# Mutating a nanobody against an AP2/ERF domain-containing protein

The surface this nanobody covers on its target, an AP2/ERF domain-containing protein, combines the face of a beta sheet, a short helix with its adjoining loop, and the N-terminal tail. Every structure and binding outcome here is computed, and none has been measured.

Target: MKSRKNLTRFTYETTAFQGWRLSLSRSGTTFTKYFSDKKYGSERKALKAAEAALKELKELVENSRKVNGKLSKTTTNKAKKLLKDV

Starting nanobody: EVQLVESGGGLVQPGGSLRLSCAASGRTSSTDTVGWYRQAPGKGRELVAGILTVGGTTGYADSVKGRFTISRDNAKNTLYLQMNSLRPEDTAVYYCAFLFFRPGYGGDRPEFYWGQGTLVTVSS

A model of the two together, with the target as the first chain:
């Protein structure tokens, strides 16, 4: 399957890893998580997990208050926790 | 904007060991993976080993599993490849590379920053 916005398809031959990379940048902070095909059971299952995480991440960071144009520490920590739990 | 310099190549007998180093300088933000690739004479460049920048997961080509170990010292911005039990078929120019995918949707367009390469010759 092809890469799409914020979700890059990683293949073993190019990167030594098989899965999806989630990457979202907001207000100068970048959040990254890798979703392995092996961990989730298939390419499609890893993609579904990545899409769900991306949706939740966007809702969290886009609806948050900003502090001097940047994400608050609270919002940043919540986003990191969200990605750690998946 | 990234410069990579490999070192540690040379001539070694079968069964020997070498340690390759890759010193990185410049801006390395947004790097997705760092890794070692090799190119034997008359052949294409192939992946040897890689590390995911986030989380540190490693991967190896089947031909080197159990013999080669990739590692990274983030404080020194240096990537290593320990090569043990070397064989004549490991003879190649070894390159380190930093790989990036641009943020957002852009299809399958990885960008690489390559070093100059270091020659490893395994021969009696």
């Amino acid at each position: 399957m092809k890469s799409r916005k914020n979700l890059t398809r990683f293949t073993y031959e190019t990167t030594a890893f098989q899965g999806w990379r989630l990457s979202l940048s907001r207000s100068g902070t970048t959040f990254t998580k890798y979703f392995s095909d092996k961990k989730y059971g298939s390419e499609r299952k890893a993609l579904k997990a990545a899409e769900a995480a991306l949706k939740e991440l966007k809702e969290l960071v886009e609806n948050s208050r900003k502090v001097n144009g940047k994400l608050s520490k609270t919002t940043t920590n919540k986003a990191k926790k969200l990605l750690k739990d998946v | 904007e990234v410069q990579l310099v490999e070192s540690g190549g040379g001539l070694v007998q079968p069964g020997g060991s070498l340690r390759l180093s890759c010193a990185a300088s410049g801006r390395t933000s947004s790097t997705d993976t760092v890794g070692w690739y090799r190119q034997a004479p008359g052949k294409g460049r192939e992946l040897v080993a890689g590390i995911l920048t986030v989380g540190g997961t490693t991967g190896y080509a089947d031909s080197v599993k159990g013999r080669f170990t990739i590692s990274r010292d983030n404080a020194k911005n240096t990537l290593y490849l320990q090569m043990n039990s070397l064989r004549p078929e490991d003879t190649a120019v070894y390159y380190c590379a930093f790989l990036f995918f641009r943020p957002g949707y852009g299809g399958d367009r990885p960008e690489f920053y390559w070093g100059q390469g270091t020659l490893v010759t395994v021969s009696s």

Numbering is sequential along each chain and follows no antibody scheme. Mutations are always in the binder, whose three variable loops are CDR1, CDR2 and CDR3.

At the start, binder Asp32 forms a salt bridge with target Arg21, and binder Leu52 rests against target Phe10, Phe17 and Tyr34. The framework meets the target's short helix, while CDR3 reaches its tail. Each step is compared with the parent sequence, the best design up to that point.

## Step 1

What does p.Thr33Tyr/p.Tyr105Gly do to the starting nanobody?

It is predicted to improve binding, and becomes the parent sequence. In CDR1, Thr33 only grazes target Phe10 and Thr15, whereas Tyr33 packs against target Thr15 and Phe17 and hydrogen-bonds to the Thr15 backbone. In CDR3, Gly105 gives up the old tyrosine's contacts with target Ser3, Arg4 and Lys5. The longer, aromatic side chain at 33 plausibly outweighs that loss, though the mutations are not tested separately.

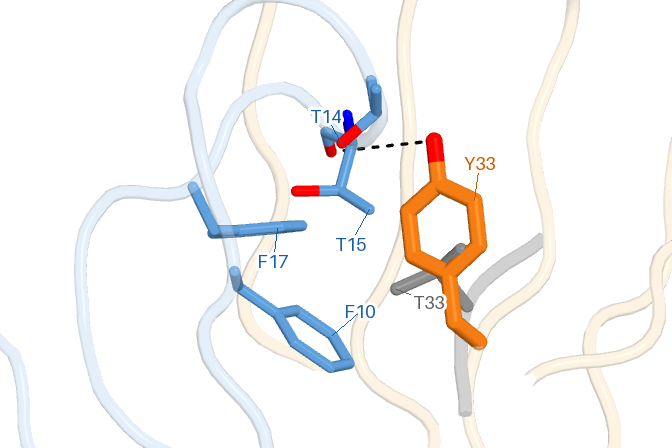
p.Thr33Tyr beside target Phe10, Thr14, Thr15 and Phe17, with the old side chain gray, the new one orange and target residues blue. Each close-up shows one of several predicted models, with close polar atoms joined by dashes; only those that persist from model to model count as bonds in the text.

## Step 2

How does p.Tyr33Ile/p.Gly50Ile/p.Phe101Tyr compare?

By the model it is far less likely to bind, so the parent stays. No reliable pose emerges. Isoleucine at 33 cannot supply tyrosine's hydrogen bond, and at 50 in CDR2 it adds bulk beside target Ala16 and Phe17. Phe101 in CDR3, which lies against target Thr8, Phe10 and Arg21, gains a hydroxyl. The three effects cannot be separated.

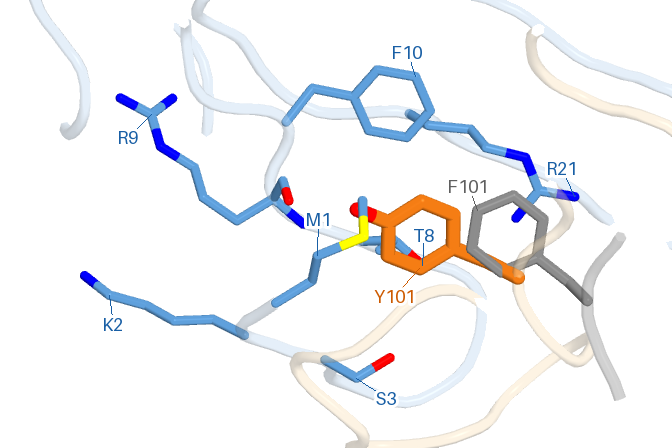
p.Phe101Tyr, laid onto the parent pose, near target Thr8, Phe10 and Arg21.

## Step 3

What follows from p.Gly50Ile/p.Phe112Ile?

The pair is predicted to be severely damaging and is dropped. The model cannot place this binder with confidence. In the parent, Gly50 just brushes target Ala16 and Phe17, as Phe112 in CDR3 does target Met1 and Thr14. A light contact need not mean spare room: a branched side chain at 50 may crowd the target's loop.

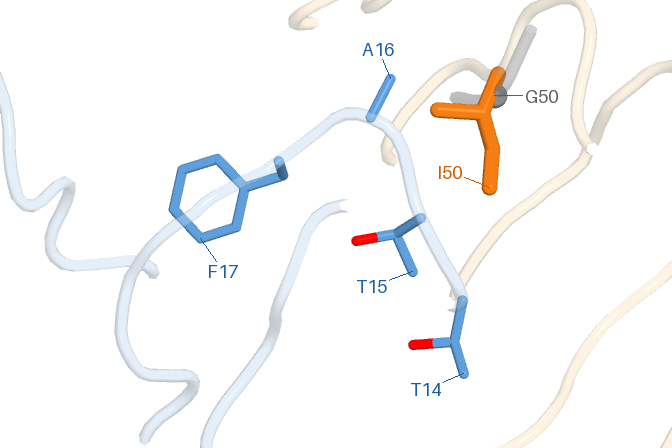
p.Gly50Ile beside target Thr14, Thr15, Ala16 and Phe17.

## Step 4

Where does p.Val54Pro/p.Gly59Ala/p.Gly107Arg leave the design?

It is predicted to impair binding, and is not kept. In CDR2, Pro54 retains valine's contact with target Thr32, and Ala59 now packs against target Ala16. In CDR3, Arg107 lies against target Arg4 and hydrogen-bonds to the Ser3 backbone. These added contacts do not explain the decline. Extra positive charge near a basic tail, or stiffer loops, might contribute.

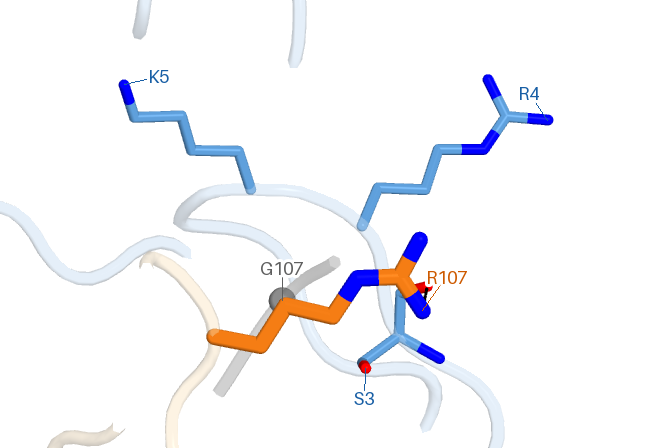
p.Gly107Arg beside target Ser3, Arg4 and Lys5.

## Step 5

How does CDR2 respond to p.Gly50Met/p.Thr58Phe?

Predicted binding is greatly impaired, and the parent stands. Both original residues sit at the edge of target Phe17, but enlarging them leaves no dependable pose. Methionine is more flexible than isoleucine, yet may still be too large for position 50. Phe58 could also be responsible.

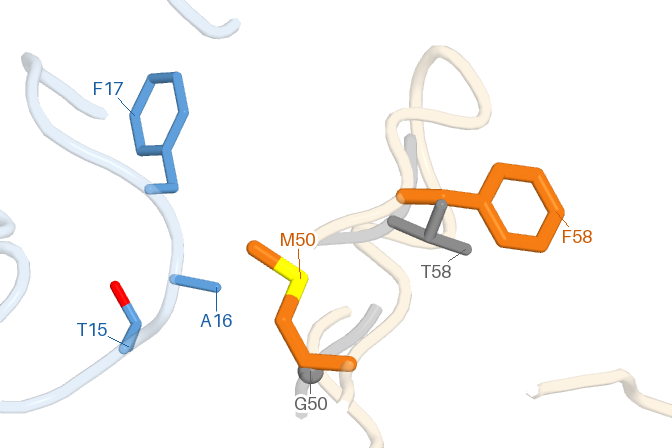
p.Gly50Met/p.Thr58Phe near target Thr15, Ala16 and Phe17.

## Step 6

What is the effect of p.Ser30Asn/p.Gly55Glu/p.Phe101Tyr?

The variant is more likely to bind, by the model, and all three mutations carry forward. Gly55 in CDR2 has no lasting contact, but Glu55 forms a salt bridge with target Arg21 and a hydrogen bond to the target's Tyr34 backbone. Binder Asp108 loses its own bridge to that arginine. Tyr101 shifts from target Thr8, Phe10 and Arg21 to Ser23, and Asn30 in CDR1 grazes target Thr30. The well-placed acid is an attractive explanation, although it is not isolated.

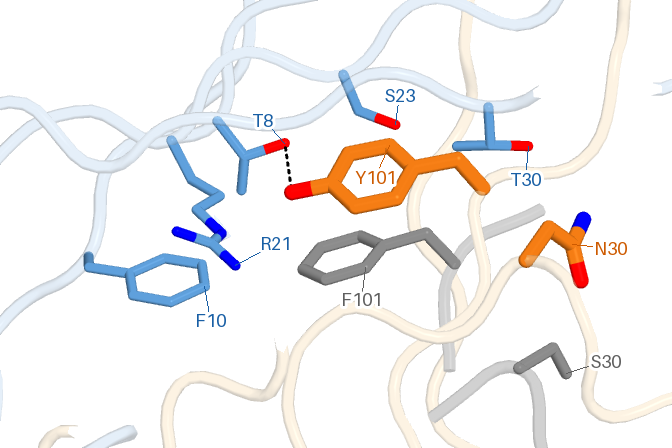
p.Ser30Asn/p.Phe101Tyr with target Thr8, Phe10, Arg21, Ser23 and Thr30.

## Step 7

What happens with p.Tyr33Thr/p.Gly50Ala?

This combination is predicted to be highly damaging and is discarded. Its position on the target is uncertain. Threonine is probably too short to replace Tyr33, which now spans target Phe10, Thr15 and Phe17. The starting design docks with Thr33, however, so even alanine's methyl group at 50 may add to the cost.

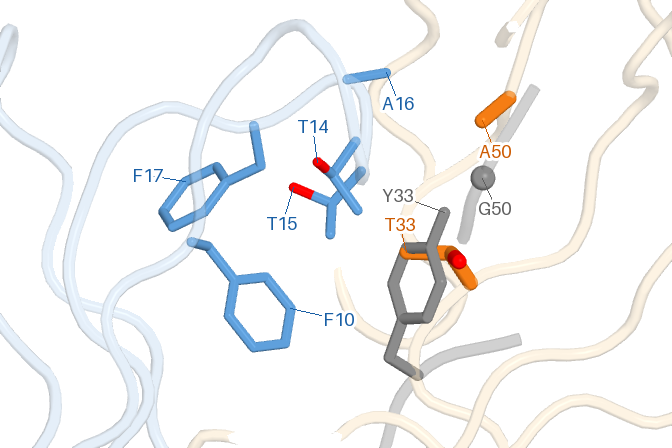
p.Tyr33Thr/p.Gly50Ala beside target Phe10, Thr15, Ala16 and Phe17.

## Step 8

How does p.Leu52Phe/p.Thr53Ala/p.Thr58Leu fare?

The model makes binding much less likely, leaving the parent in place. No convincing complex forms. Of these CDR2 residues, Thr53 has no stable contact and Thr58 only skims target Phe17, but Leu52 nestles among target Phe10, Phe17 and Tyr34. A larger, rigid ring may fit that aromatic cluster poorly.

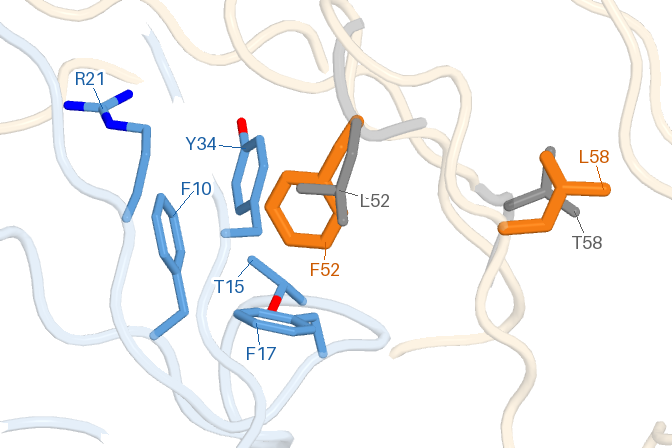
p.Leu52Phe/p.Thr58Leu near target Phe10, Phe17 and Tyr34.

## Step 9

What comes of p.Gly59Met/p.Tyr101Ser?

A steep fall in predicted binding rules it out, and the pose is unresolved. Serine removes the ring that meets target Ser23, while methionine adds bulk where Gly59 skirts target Ala16 and Phe17. Crowding at 59 would also fit step 4, but both variants carry other mutations.

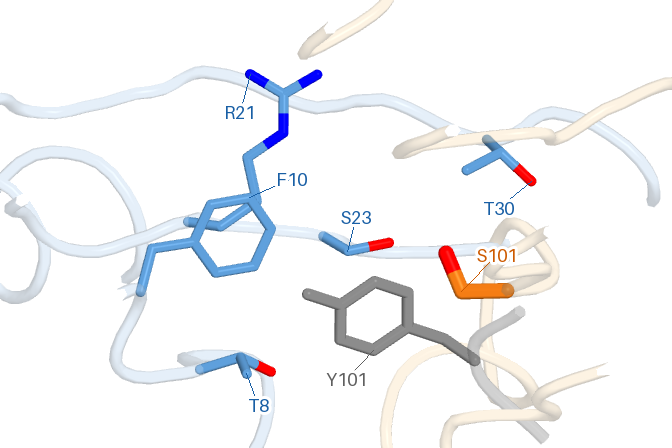
p.Tyr101Ser, laid onto the parent pose, near target Phe10, Arg21 and Ser23.

## Step 10

What does the model make of p.Tyr33Asn/p.Gly107Ser?

It predicts strongly impaired binding, so neither mutation is kept. The binder finds no clear placement. Asparagine can form hydrogen bonds, but lacks tyrosine's reach and its broad face against target Phe10 and Phe17. Gly107 is only marginally in touch with target Lys5, though replacing it could restrict CDR3.

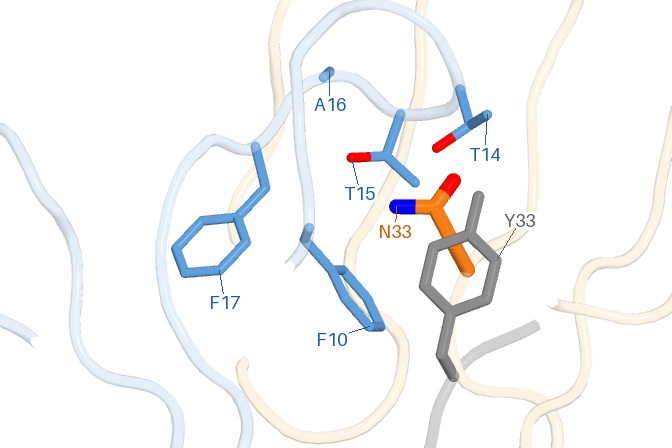
p.Tyr33Asn beside target Phe10, Thr15 and Phe17.

## Step 11

How does CDR1 take p.Asp32Glu/p.Tyr33Glu?

The change is predicted to be very damaging and is set aside. No trustworthy pose remains. The parent's Asp32 forms a salt bridge with target Arg21 and hydrogen-bonds to target Thr32, an arrangement that an extra carbon could disturb. Glu33 would also put a charge against a largely nonpolar patch.

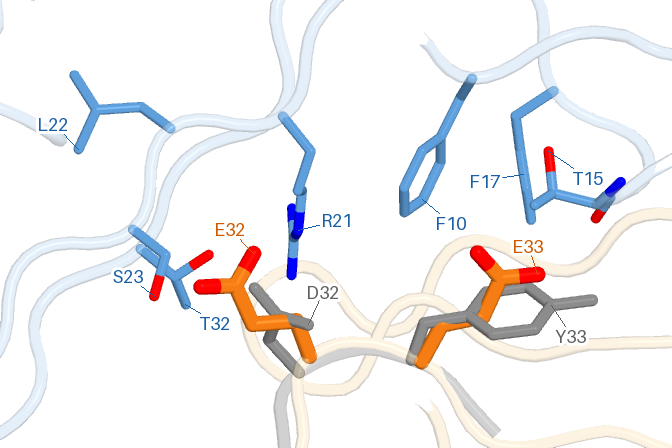
p.Asp32Glu/p.Tyr33Glu, laid onto the parent pose, near target Phe10, Phe17, Arg21 and Thr32.

## Step 12

What results from p.Tyr33Phe/p.Thr58Arg?

The design is far less likely to bind, by the model, and the parent is retained. Phe33 packs against target Thr15 and Ala16, but loses target Phe10, Phe17 and the backbone hydrogen bond. Arg58 makes no consistent contact. Binder Asp32 also lets go of target Thr32, and binder Glu55 loses its salt bridge. This suggests that tyrosine's hydroxyl helps position the ring, although Arg58 may share the blame.

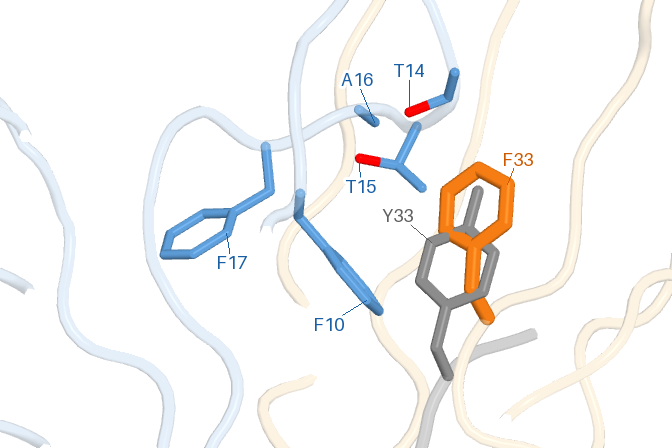
p.Tyr33Phe beside target Phe10, Thr15, Ala16 and Phe17.

## Step 13

What about p.Leu52Phe/p.Glu55Gln?

Predicted binding suffers heavily, and the pair is rejected. The model settles on no pose. Glutamine keeps glutamate's shape but lacks the charge that pairs with target Arg21. Phe52 may again fit badly among the target's aromatic rings, as inferred in step 8.

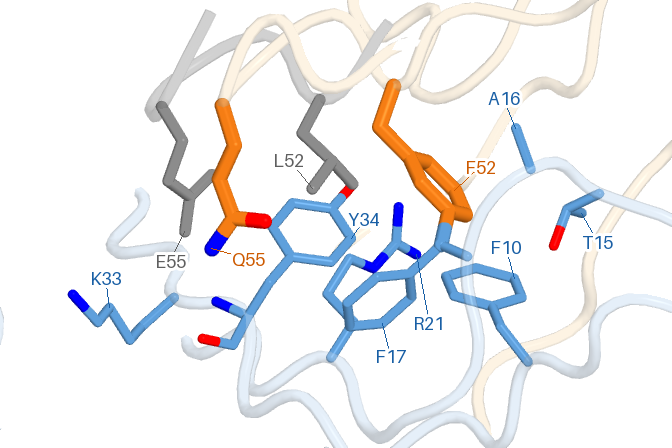
p.Leu52Phe/p.Glu55Gln near target Phe10, Phe17, Arg21 and Tyr34.

## Step 14

Where does p.Tyr33Phe/p.Glu55Tyr lead?

It is predicted to impair binding severely, so the parent continues. Docking is inconclusive. Both new side chains are aromatic, but Phe33 cannot hydrogen-bond to the target's Thr15 backbone, and Tyr55 cannot form a salt bridge with target Arg21. Ring packing apparently does not compensate.

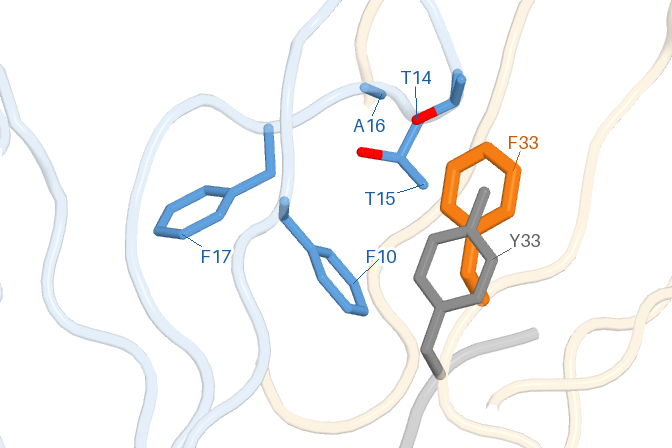
p.Tyr33Phe with target Phe10, Thr14, Thr15 and Phe17.

## Step 15

What is the consequence of p.Glu55Gly/p.Leu99Val?

The model finds this variant much less likely to bind, and it goes no further. Its pose is undetermined. Glycine removes the acid facing target Arg21, and valine shortens a CDR3 side chain that rests on target Phe10. Earlier parents dock with Gly55, so the shorter residue at 99 may matter too.

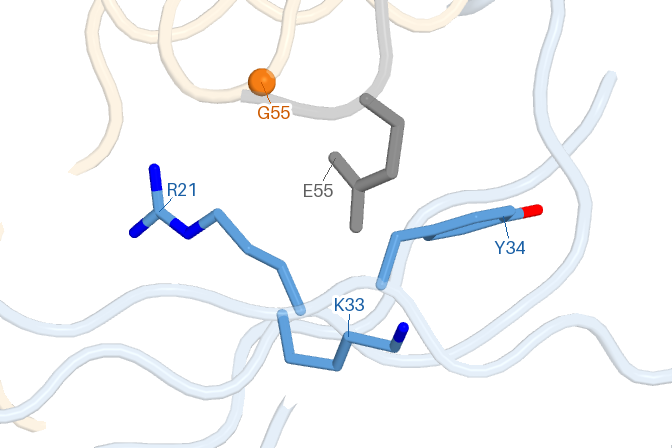
p.Glu55Gly beside target Arg21, Lys33 and Tyr34.

## Step 16

How does p.Leu52Lys/p.Asp108Asn perform?

It is predicted to be deeply damaging and is abandoned. No credible placement is found. Lysine would bring a charge into the cluster of target Phe10, Phe17 and Tyr34. Asp108 in CDR3 has only glancing contacts, including target Asn6 and Ser23, but neutralizing it also makes the binder more positive toward a basic target.

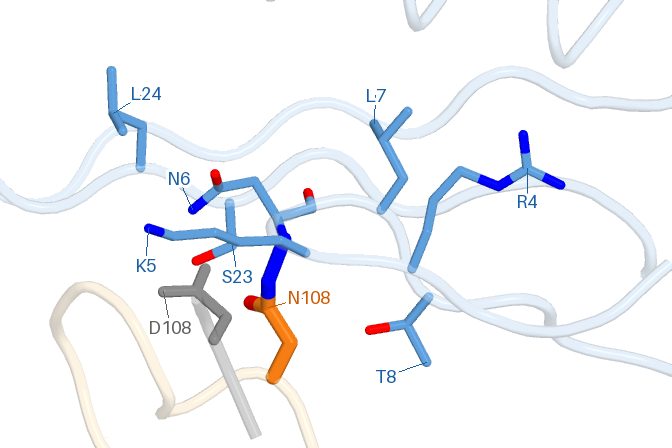
p.Asp108Asn near target Asn6, Thr8, Ser23 and Leu24.

## Step 17

What does p.Thr57Ser/p.Gly106Asp change?

The pair is predicted to be tolerated, with no clear gain, so the parent is unchanged. Ser57 in CDR2 keeps threonine's contact with target Phe17. In CDR3, Asp106 forms a salt bridge with target Lys5, which glycine only brushes. Meanwhile, binder Glu55 loses its bridge to target Arg21, so the two changes in charge pairing may cancel.

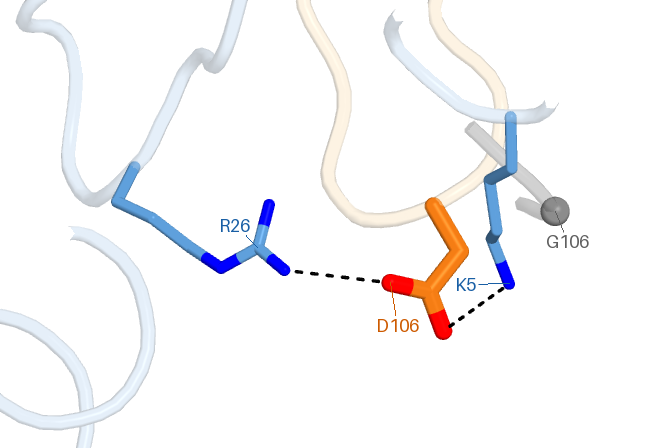
p.Gly106Asp, with the parent laid onto the new pose, near target Lys5 and Arg26.

## Step 18

How does p.Asn30Gly/p.Thr57Ser turn out?

It is predicted to be advantageous, and both mutations are kept. Gly30 gives up asparagine's faint contact with target Thr30, and Ser57 still lies against target Phe17. The contacts do not account for the gain. Glycine might let CDR1 settle more easily, but neither mutation is tested alone.

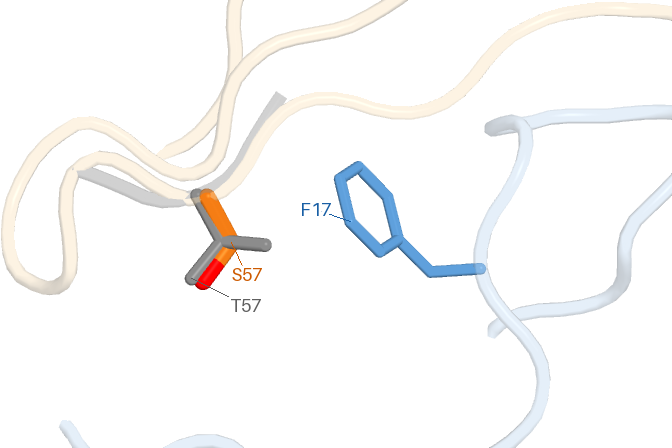
p.Thr57Ser beside target Phe17.

## The resulting design

The best design overall comes from step 18 and differs from the start by p.Ser30Gly/p.Thr33Tyr/p.Gly55Glu/p.Thr57Ser/p.Phe101Tyr/p.Tyr105Gly. By the model, it is far more likely to bind than the starting nanobody, and its interface is confidently placed.

Final nanobody: EVQLVESGGGLVQPGGSLRLSCAASGRTSGTDYVGWYRQAPGKGRELVAGILTVEGSTGYADSVKGRFTISRDNAKNTLYLQMNSLRPEDTAVYYCAFLFYRPGGGGDRPEFYWGQGTLVTVSS

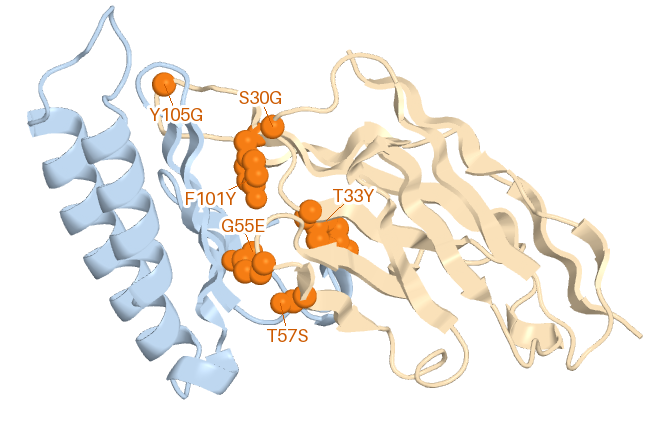
The whole final complex, with the target pale blue, the binder pale orange and side chains that differ from the start as orange spheres.

## What this target wants from a binder

Because every step combines mutations, preferences at single positions are inferences. The predictions favor close packing around target Phe10 and Phe17. Binder position 33 suits tyrosine, with a ring for that patch and a hydroxyl for the target's Thr15 backbone. Position 52 suits leucine, which also reaches target Tyr34. Binder Ser57 and Leu99 border the patch, against target Phe17 and Phe10 respectively.

The predictions also favor acids at binder positions 32 and 55, with aspartate and glutamate both pairing with target Arg21. Framework Tyr37 and Leu47 hold the target's short helix, while Pro110 and Phe112 in CDR3 meet its N-terminal stretch.

The modelled results argue against replacing binder Tyr33 or Glu55, putting a ring or a charge at 52, and enlarging Gly50, Thr58 or Gly59 beside the target's Ala16–Phe17 loop. Variants that add contacts to the basic tail through binder positions 106 or 107 bring no predicted gain.